The target is the hydrogenase maturation factor HypA from Legionellales.

Target sequence: MHELWLCKNILEIIKQNANDTQCTRVKKIILEIGELVAIEKNALIFSFNVITKGTLAENAEIDIIDISGKAFCESCQQLGPLQQYYDACHTCGSHALKIVQGEELRVKSMVVE

Starting binder sequence: SRPARFEDEGVLFGDLAVFILRIEAPDAGPEEKREQREELNRFVRRLERRFRNSPARAEAERLIARMQRAFDAEDYAGMKRPQDRLLLL

In silico complex, binder last:
Amino acid sequence: MHELWLCKNILEIIKQNANDTQCTRVKKIILEIGELVAIEKNALIFSFNVITKGTLAENAEIDIIDISGKAFCESCQQLGPLQQYYDACHTCGSHALKIVQGEELRVKSMVVE
Amino acid sequence: SRPARFEDEGVLFGDLAVFILRIEAPDAGPEEKREQREELNRFVRRLERRFRNSPARAEAERLIARMQRAFDAEDYAGMKRPQDRLLLL
């Protein structure tokens, strides 16, 4: 997994927002991560602590909000859980699923000074 | 301390980064590759909207084309640099 590259993307998003809000330090970062996203969370946190040294986000706390996987079945018109991309509809067994949520990776918010 | 919230850029670029990491994993079959192409096309449309009225539109269009060519060549790691540069625009 390329958590380092992902953390660099996250840091750049944070820097742009920090410029817009004229903040001097980031104390906490709140991430939303979808259940269908296969990211090792401890590796992400470790990589983030490494790349943020010397930046306004150094020593920021990282909170992760898990977003459950959900899909709409086009065959039976019901919303249901989806834990893996290739799962079938739990009600009718169809694979005609439209993912509704669970593919998120976003910086939801941050606490700044 | 105060909260600061993120809007379109945090959603678009975060989601695109996850997509690139996911498709870089082990080989996919023909049906999965077709679905990945459709998903990339949706990201391209979101990127085109993001930059439609931007002074960086021409550069964004070149970077998007690079990302699409990398996907076509199955060079999924090669999609990362265009993504990084798009994020800086």

All structures and outcomes here come from computational prediction, not from measurement.

## Variant 1: position 20

The first mutation changes binder isoleucine 20 to alanine in helix 1, where the isoleucine rests against target Trp5. Compared with the incumbent, here the starting design, predicted binding is far weaker. No reliable bound arrangement emerges, possibly because alanine is too short to cover the tryptophan ring.

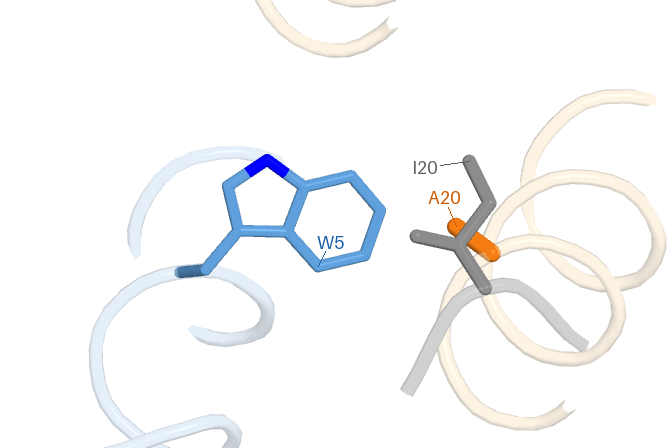
Isoleucine 20 to alanine is shown beside target Trp5, with the old side chain gray, the new one orange and target residues blue. The close-ups each come from a single predicted structure, whose polar contacts are dashed; the text goes by what most predictions agree on, which may be fewer bonds.

## Variant 2: positions 3 and 87

This variant changes proline 3 to serine and leucine 87 to lysine. The strand proline grazes target Met110 and Val111; the helix 4 leucine lies against target Asn9 and Glu12, its backbone hydrogen-bonding to Gln16. With both mutations, the binder is expected to bind far less avidly. The complex is too uncertain to assign contacts. Losing the leucine's nonpolar packing may matter, but neither mutation is isolated.

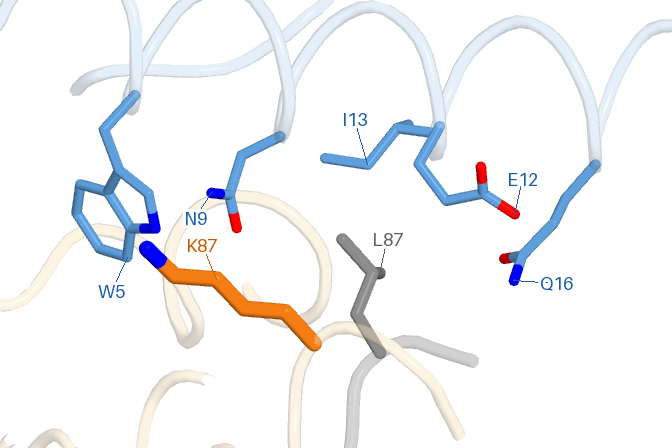
Leucine 87 to lysine is overlaid on the earlier pose with target Trp5, Asn9, Glu12, Ile13 and Gln16.

## Variant 3: position 15

Aspartate 15 to asparagine alters a helix 1 residue that lightly touches the target from Glu103 to Arg106. The variant is predicted to lose much of its affinity, and cannot be placed with confidence. Asparagine keeps the size but removes the charge, suggesting that attraction to target Arg106 matters.

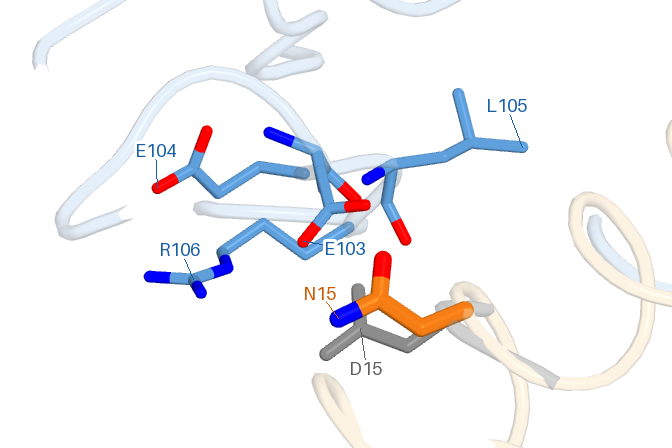
Aspartate 15 to asparagine is overlaid on the earlier pose with target Glu103, Glu104, Leu105 and Arg106.

## Variant 4: position 24

Glutamate 24 to lysine reverses a charge in helix 1, at a residue with no consistent target contact. Against the incumbent, modelled binding is far weaker. No dependable complex results, and direct contacts do not explain the loss.

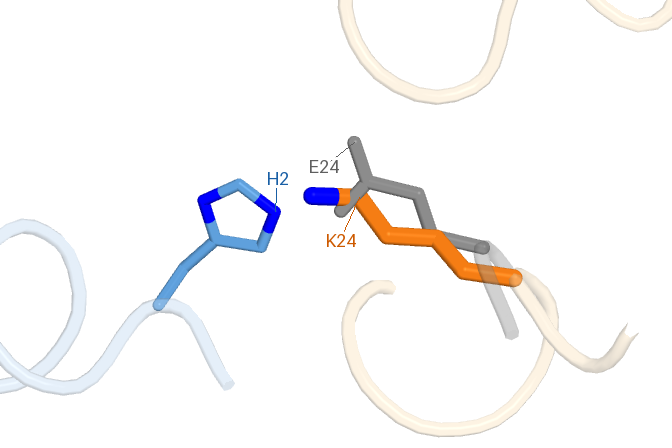
Glutamate 24 to lysine is overlaid on the earlier pose near target His2.

## Variant 5: positions 1 and 24

Serine 1 to leucine accompanies glutamate 24 to tyrosine. The terminal serine brushes target Lys27 and Val111 through Glu113, while the glutamate has no lasting partner on the target. With this pair, the binder is predicted to bind much less avidly, and its placement is unresolved. Both variants lacking Glu24 fare badly, hinting at a role for its charge, although the leucine may contribute here.

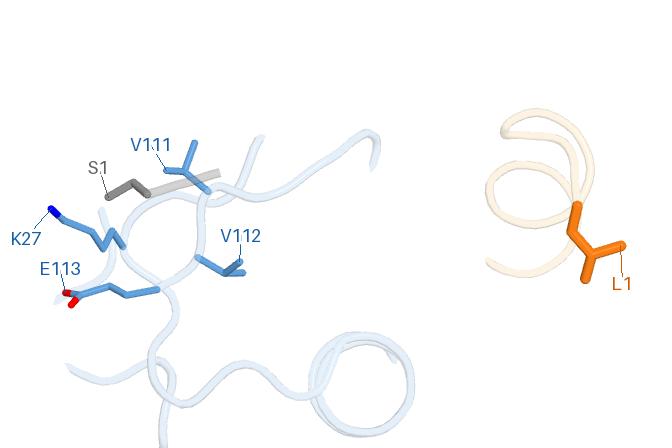
Serine 1 to leucine is overlaid on the earlier pose with target Lys27, Val111, Val112 and Glu113.

## Variant 6: position 87

Leucine 87 to isoleucine reshapes the side chain lying against target Asn9 and Glu12. The variant is expected to keep about the same affinity, and the incumbent stays. Isoleucine retains both contacts, although the backbone hydrogen bond to target Gln16 disappears, as does binder Asp84's packing against target Trp5. A similar nonpolar volume appears sufficient.

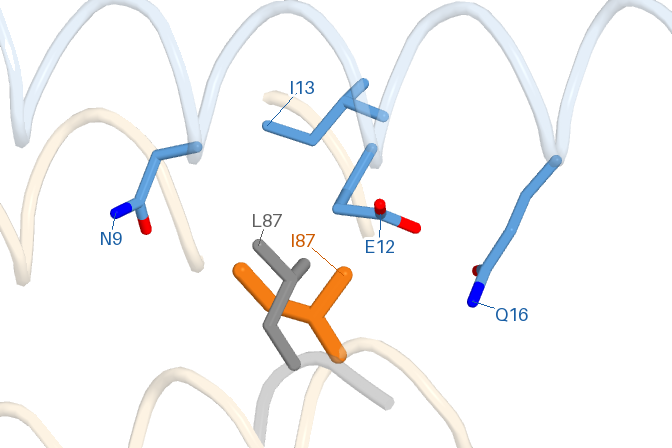
Leucine 87 to isoleucine is shown with target Asn9, Glu12, Ile13 and Gln16.

## Variant 7: positions 2 and 14

Arginine 2 to tryptophan is paired with glycine 14 to phenylalanine. The strand arginine hydrogen-bonds to the backbone of target Thr21 and both packs and pairs backbones with Val112; the helix 1 glycine skims target Ile13 and Leu105. Relative to the incumbent, computed binding is far weaker, with no trustworthy pose. Lost arginine contacts or crowding by either aromatic ring could be responsible.

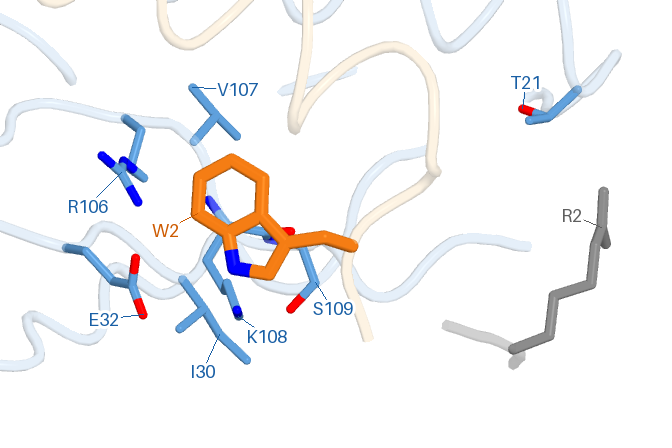
Arginine 2 to tryptophan is overlaid on the earlier pose with target residues including Thr21, Ile30 and Arg106 through Ser109.

## Variant 8: positions 17 and 21

Helix 1 receives alanine 17 to isoleucine and leucine 21 to aspartate. Both original residues contact target Trp5, and the leucine also meets His2 and Leu6. With these mutations, the binder is predicted to hold the target far less tightly. No clear binding mode remains. Burying a carboxylate in this largely nonpolar patch is probably costly, though the isoleucine may also interfere.

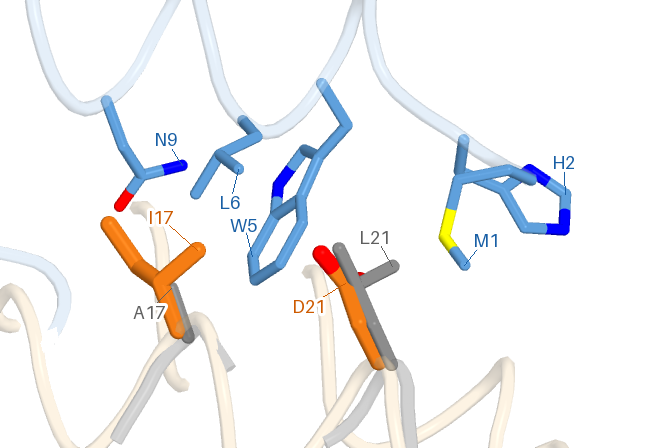
Leucine 21 to aspartate and alanine 17 to isoleucine are overlaid on the earlier pose with target Met1, His2, Trp5, Leu6 and Asn9.

## Variant 9: position 4

Alanine 4 to isoleucine enlarges a strand residue that packs against target Met110 and shares a backbone hydrogen bond with it. The variant is predicted to lose affinity sharply. Its bound geometry is uncertain, but the paired strands may leave too little room for a branched side chain.

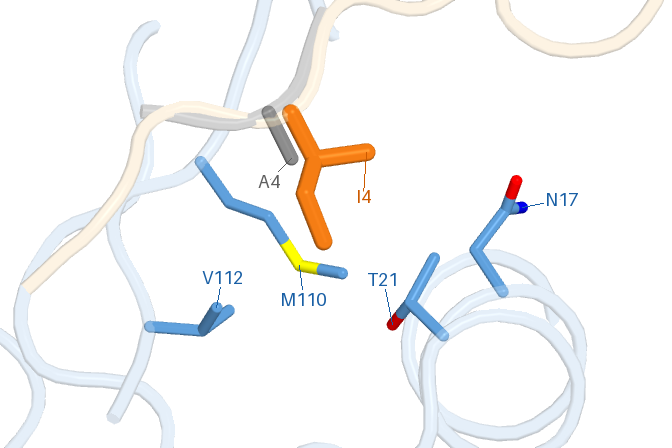
Alanine 4 to isoleucine is shown with target Asn17, Thr21, Met110 and Val112.

## Variant 10: positions 3 and 11

This variant combines proline 3 to glutamate with valine 11 to asparagine. The proline only grazes target Met110 and Val111, and the helix 1 valine leans on target Arg106. Against the incumbent, predicted binding is stronger, and both mutations are carried forward.

Binder Glu3 packs against target Ser109 and hydrogen-bonds to it. Binder Asn11 keeps the Arg106 contact and adds a hydrogen bond to the backbone of target Val107. Binder Phe6 gains packing and a backbone hydrogen bond with target Lys108, while binder Asp84 stops packing against target Trp5. Removing proline may improve strand pairing, and asparagine's amide suits an exposed backbone edge, but their contributions cannot be separated.

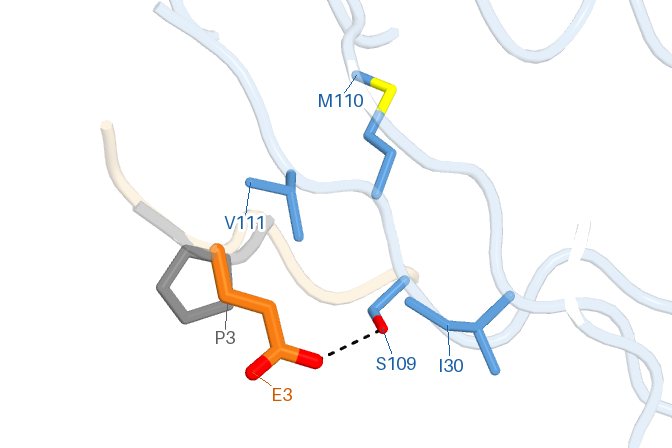
Proline 3 to glutamate is shown with target Ile30, Ser109, Met110 and Val111.

## Variant 11: positions 3 and 83

Glutamate 3 to aspartate shortens the partner of target Ser109, while glutamine 83 to isoleucine replaces a helix 4 residue that touches target Trp5 and hydrogen-bonds to Asn9. With both, the binder is expected to bind less avidly. Binder Asp3 merely brushes target Met110 and Val111, and Ile83 keeps only the tryptophan contact. Binder Leu21, Leu87 and Leu88 also lose interactions. Either missing side-chain hydrogen bond could underlie the decline.

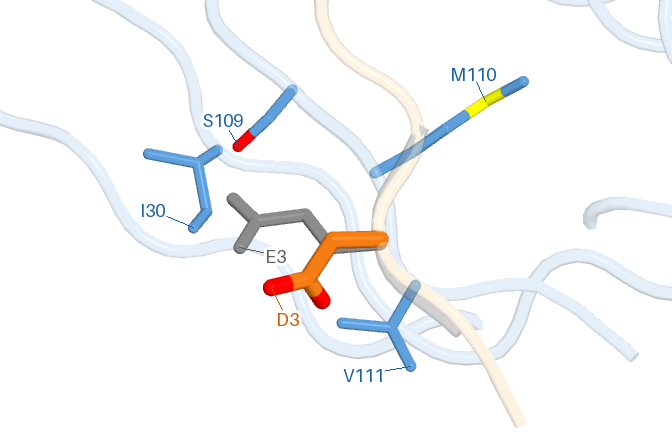
Glutamate 3 to aspartate is shown with target Ile30, Ser109, Met110 and Val111.

## Variant 12: position 26

Proline 26 to arginine changes a loop residue without persistent target contact. The variant is predicted to roughly match the incumbent's affinity and is not retained. The arginine just reaches target Tyr85, probably too lightly to matter.

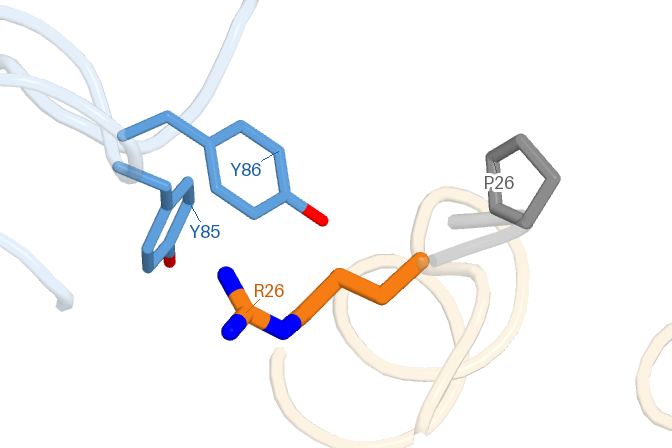
Proline 26 to arginine is shown near target Tyr85 and Tyr86, with the old binder overlaid on the new pose.

## Variant 13: position 5

Arginine 5 to glutamate reverses a positive strand charge that sits close to target Lys108. Modelled binding is about equivalent to that of the incumbent, which stays. The glutamate makes only glancing contact with target Asn17, Lys108 and Ser109. No salt bridge forms, and any relief of repulsion appears to count for little.

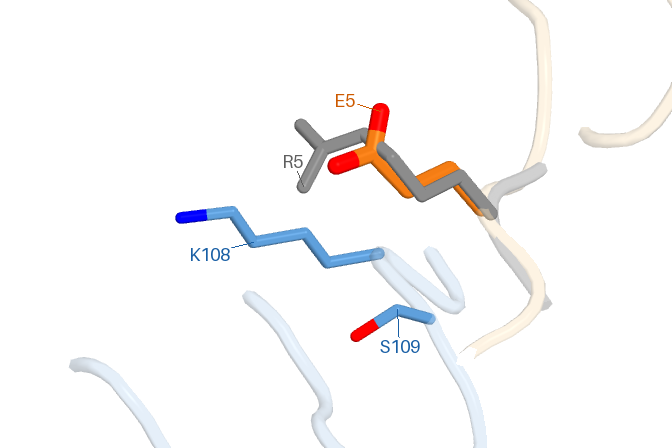
Arginine 5 to glutamate is shown with target Lys108 and Ser109.

## Variant 14: position 17

Alanine 17 to tyrosine puts an aromatic ring where a methyl group meets target Trp5. With this mutation, the binder is expected to bind less avidly. The tyrosine reaches target Met1, His2, Trp5, Val37 and Leu105, and binder Leu21 and Pro26 find new partners. However, binder Ile20 loses target Trp5, Leu21 loses target His2, and Asp15 loses the salt bridge it makes to target Arg106 in the incumbent. The ring seems to gain its contacts by displacing more useful ones.

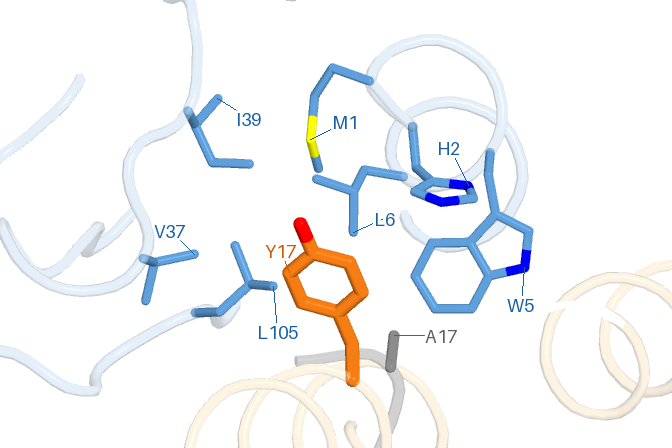
Alanine 17 to tyrosine is shown with target Met1, His2, Trp5, Leu6, Val37, Ile39 and Leu105.

## Variant 15: position 17

Alanine 17 to isoleucine, now made alone, changes the same neighbor of target Trp5. The variant is predicted to lose affinity. Isoleucine contacts target Trp5, Asn9 and Leu105, and binder Asp84 gains interactions, but binder Asn11's hydrogen bond, Asp15's salt bridge and Gln83's tryptophan packing are lost. As with tyrosine, added bulk apparently disturbs the surrounding fit.

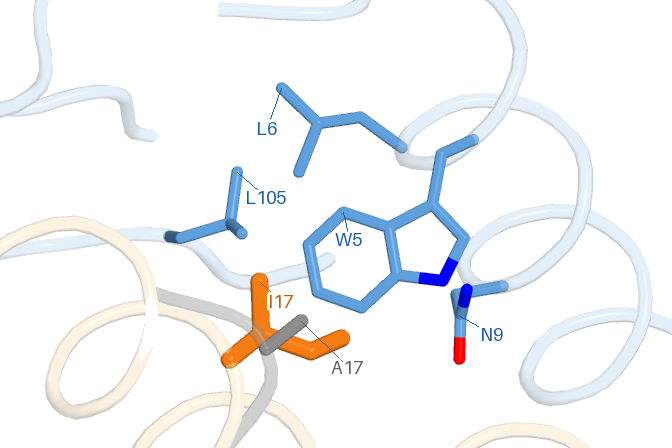
Alanine 17 to isoleucine is shown with target Trp5, Leu6, Asn9 and Leu105.

## Variant 16: positions 15 and 22

Aspartate 15 to tyrosine and arginine 22 to leucine both fall in helix 1. The aspartate forms a salt bridge with target Arg106; the arginine forms another with target Glu103 and lies against Tyr85. Compared with the incumbent, predicted binding is far weaker, and no reliable complex is obtained. Removing both charge pairs is a plausible cause, consistent with the earlier result for asparagine at position 15.

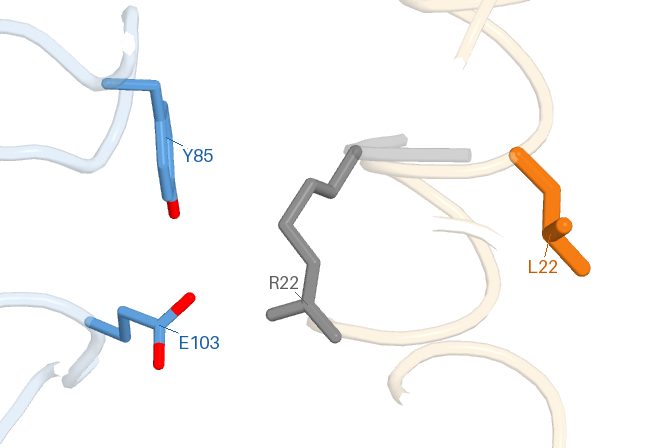
Arginine 22 to leucine is overlaid on the earlier pose with target Tyr85 and Glu103.

## Variant 17: position 1

Serine 1 to glutamate adds an acidic group where the binder's terminus skims target Lys27 and Val111 through Glu113. With it, the binder is expected to bind much as before, so serine stays. The glutamate packs against target Lys27 and Val111 and forms a salt bridge with the lysine. At a presumably mobile, solvated chain end, that pairing may be worth little.

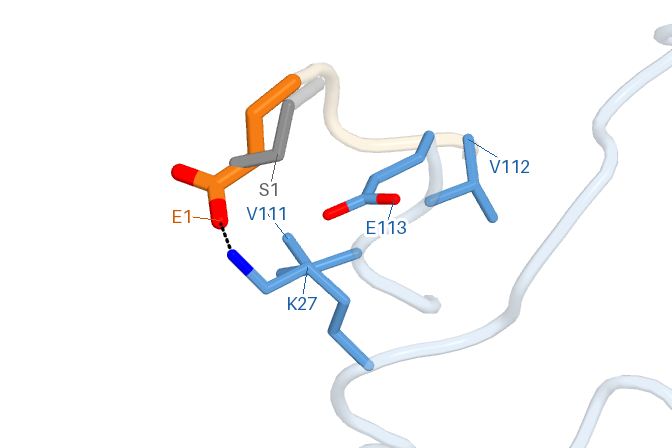
Serine 1 to glutamate is shown with target Lys27, Val111, Val112 and Glu113.

## Variant 18: positions 1 and 80

Serine 1 to valine changes the same lightly engaged terminus, and lysine 80 to leucine replaces a helix 4 residue resting on target Trp5. The variant is predicted to lose affinity. Valine remains peripheral and leucine still touches the tryptophan, which gains packing from binder Asp84 but loses it from Ile20. That rearrangement may explain the decline, though neither mutation is tested alone.

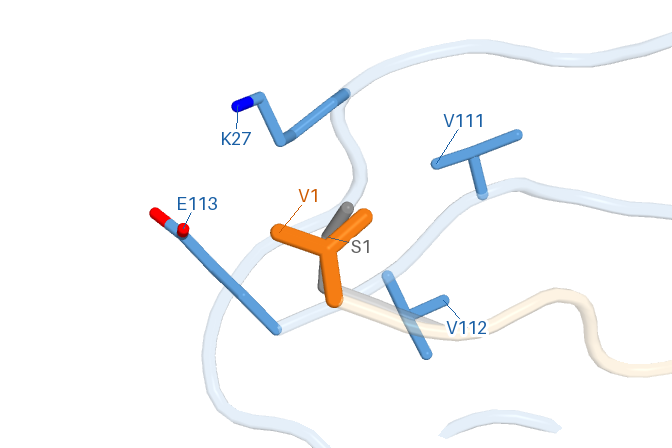
Serine 1 to valine is shown with target Lys27, Val111, Val112 and Glu113.

## Variant 19: position 14

Glycine 14 to valine adds a side chain where helix 1 scarcely reaches target Ile13 and Leu105. Against the incumbent, predicted binding is far stronger, and the mutation is kept. Valine nestles among target Asn9, Ile10, Ile13 and Leu105. Binder Ala17 now meets target Asn9, and the backbone of binder Arg5 hydrogen-bonds to target Asn17. Valine likely fills a mostly hydrophobic hollow that glycine leaves empty. The earlier phenylalanine may be too large for it, although that variant carries a second mutation.

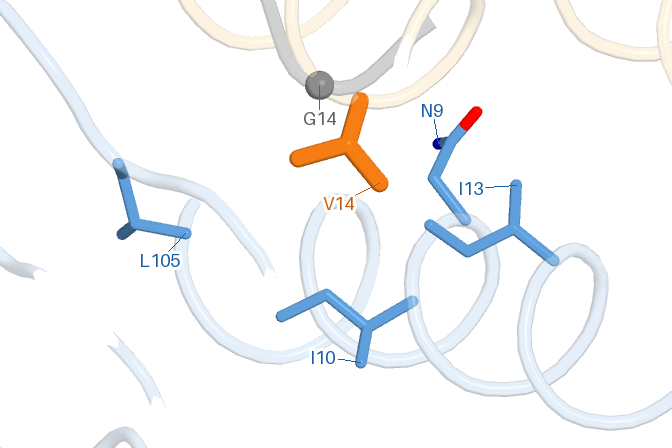
Glycine 14 to valine is shown with target Asn9, Ile10, Ile13 and Leu105.

## What the predictions favor

The best design overall is variant 19, which carries proline 3 to glutamate, valine 11 to asparagine and glycine 14 to valine. Its complex is confidently modelled, and its predicted binding is far stronger than that of the starting design.

Final binder sequence: SREARFEDEGNLFVDLAVFILRIEAPDAGPEEKREQREELNRFVRRLERRFRNSPARAEAERLIARMQRAFDAEDYAGMKRPQDRLLLL

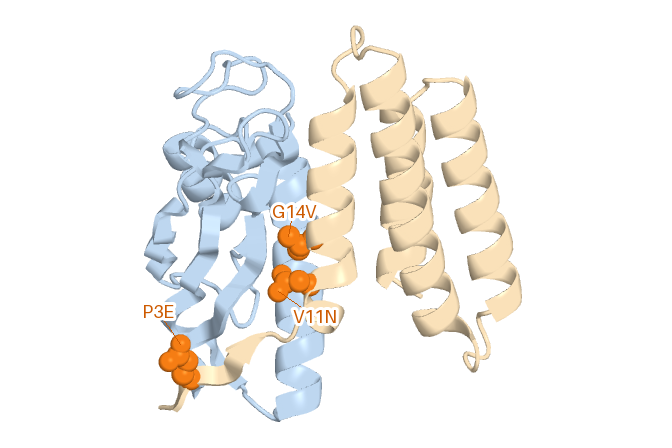
The final complex shows the target in pale blue and the binder in pale orange, with side chains that differ from the start as orange spheres.

The predictions favor a binder strand that pairs with the target's edge from Lys108 to Val112 through Arg2, Ala4 and Phe6, with the phenylalanine also packing against target Ile13 and Ile14. Position 4 does better small. Glutamate at 3 and asparagine at 11 are favored together, hydrogen-bonding to the same target strand.

In binder helix 1, the preference is for a compact hydrophobic residue at 14, alanine at 17, and larger aliphatic residues at 20 and 21 against target Trp5. Binder Asp15 and Arg22 supply charges complementary to target Arg106 and Glu103. From helix 4, binder Lys80, Gln83 and Asp84 surround the tryptophan, and either leucine or isoleucine serves at 87.

The predictions argue against enlarging binder positions 4 or 17, shortening 20, or removing the acids at 15 and 24, although the role of the latter is unexplained. New charges at 1 and 26 or a reversal at 5 offer little, and extra contacts are best avoided when they displace existing packing and charge pairs.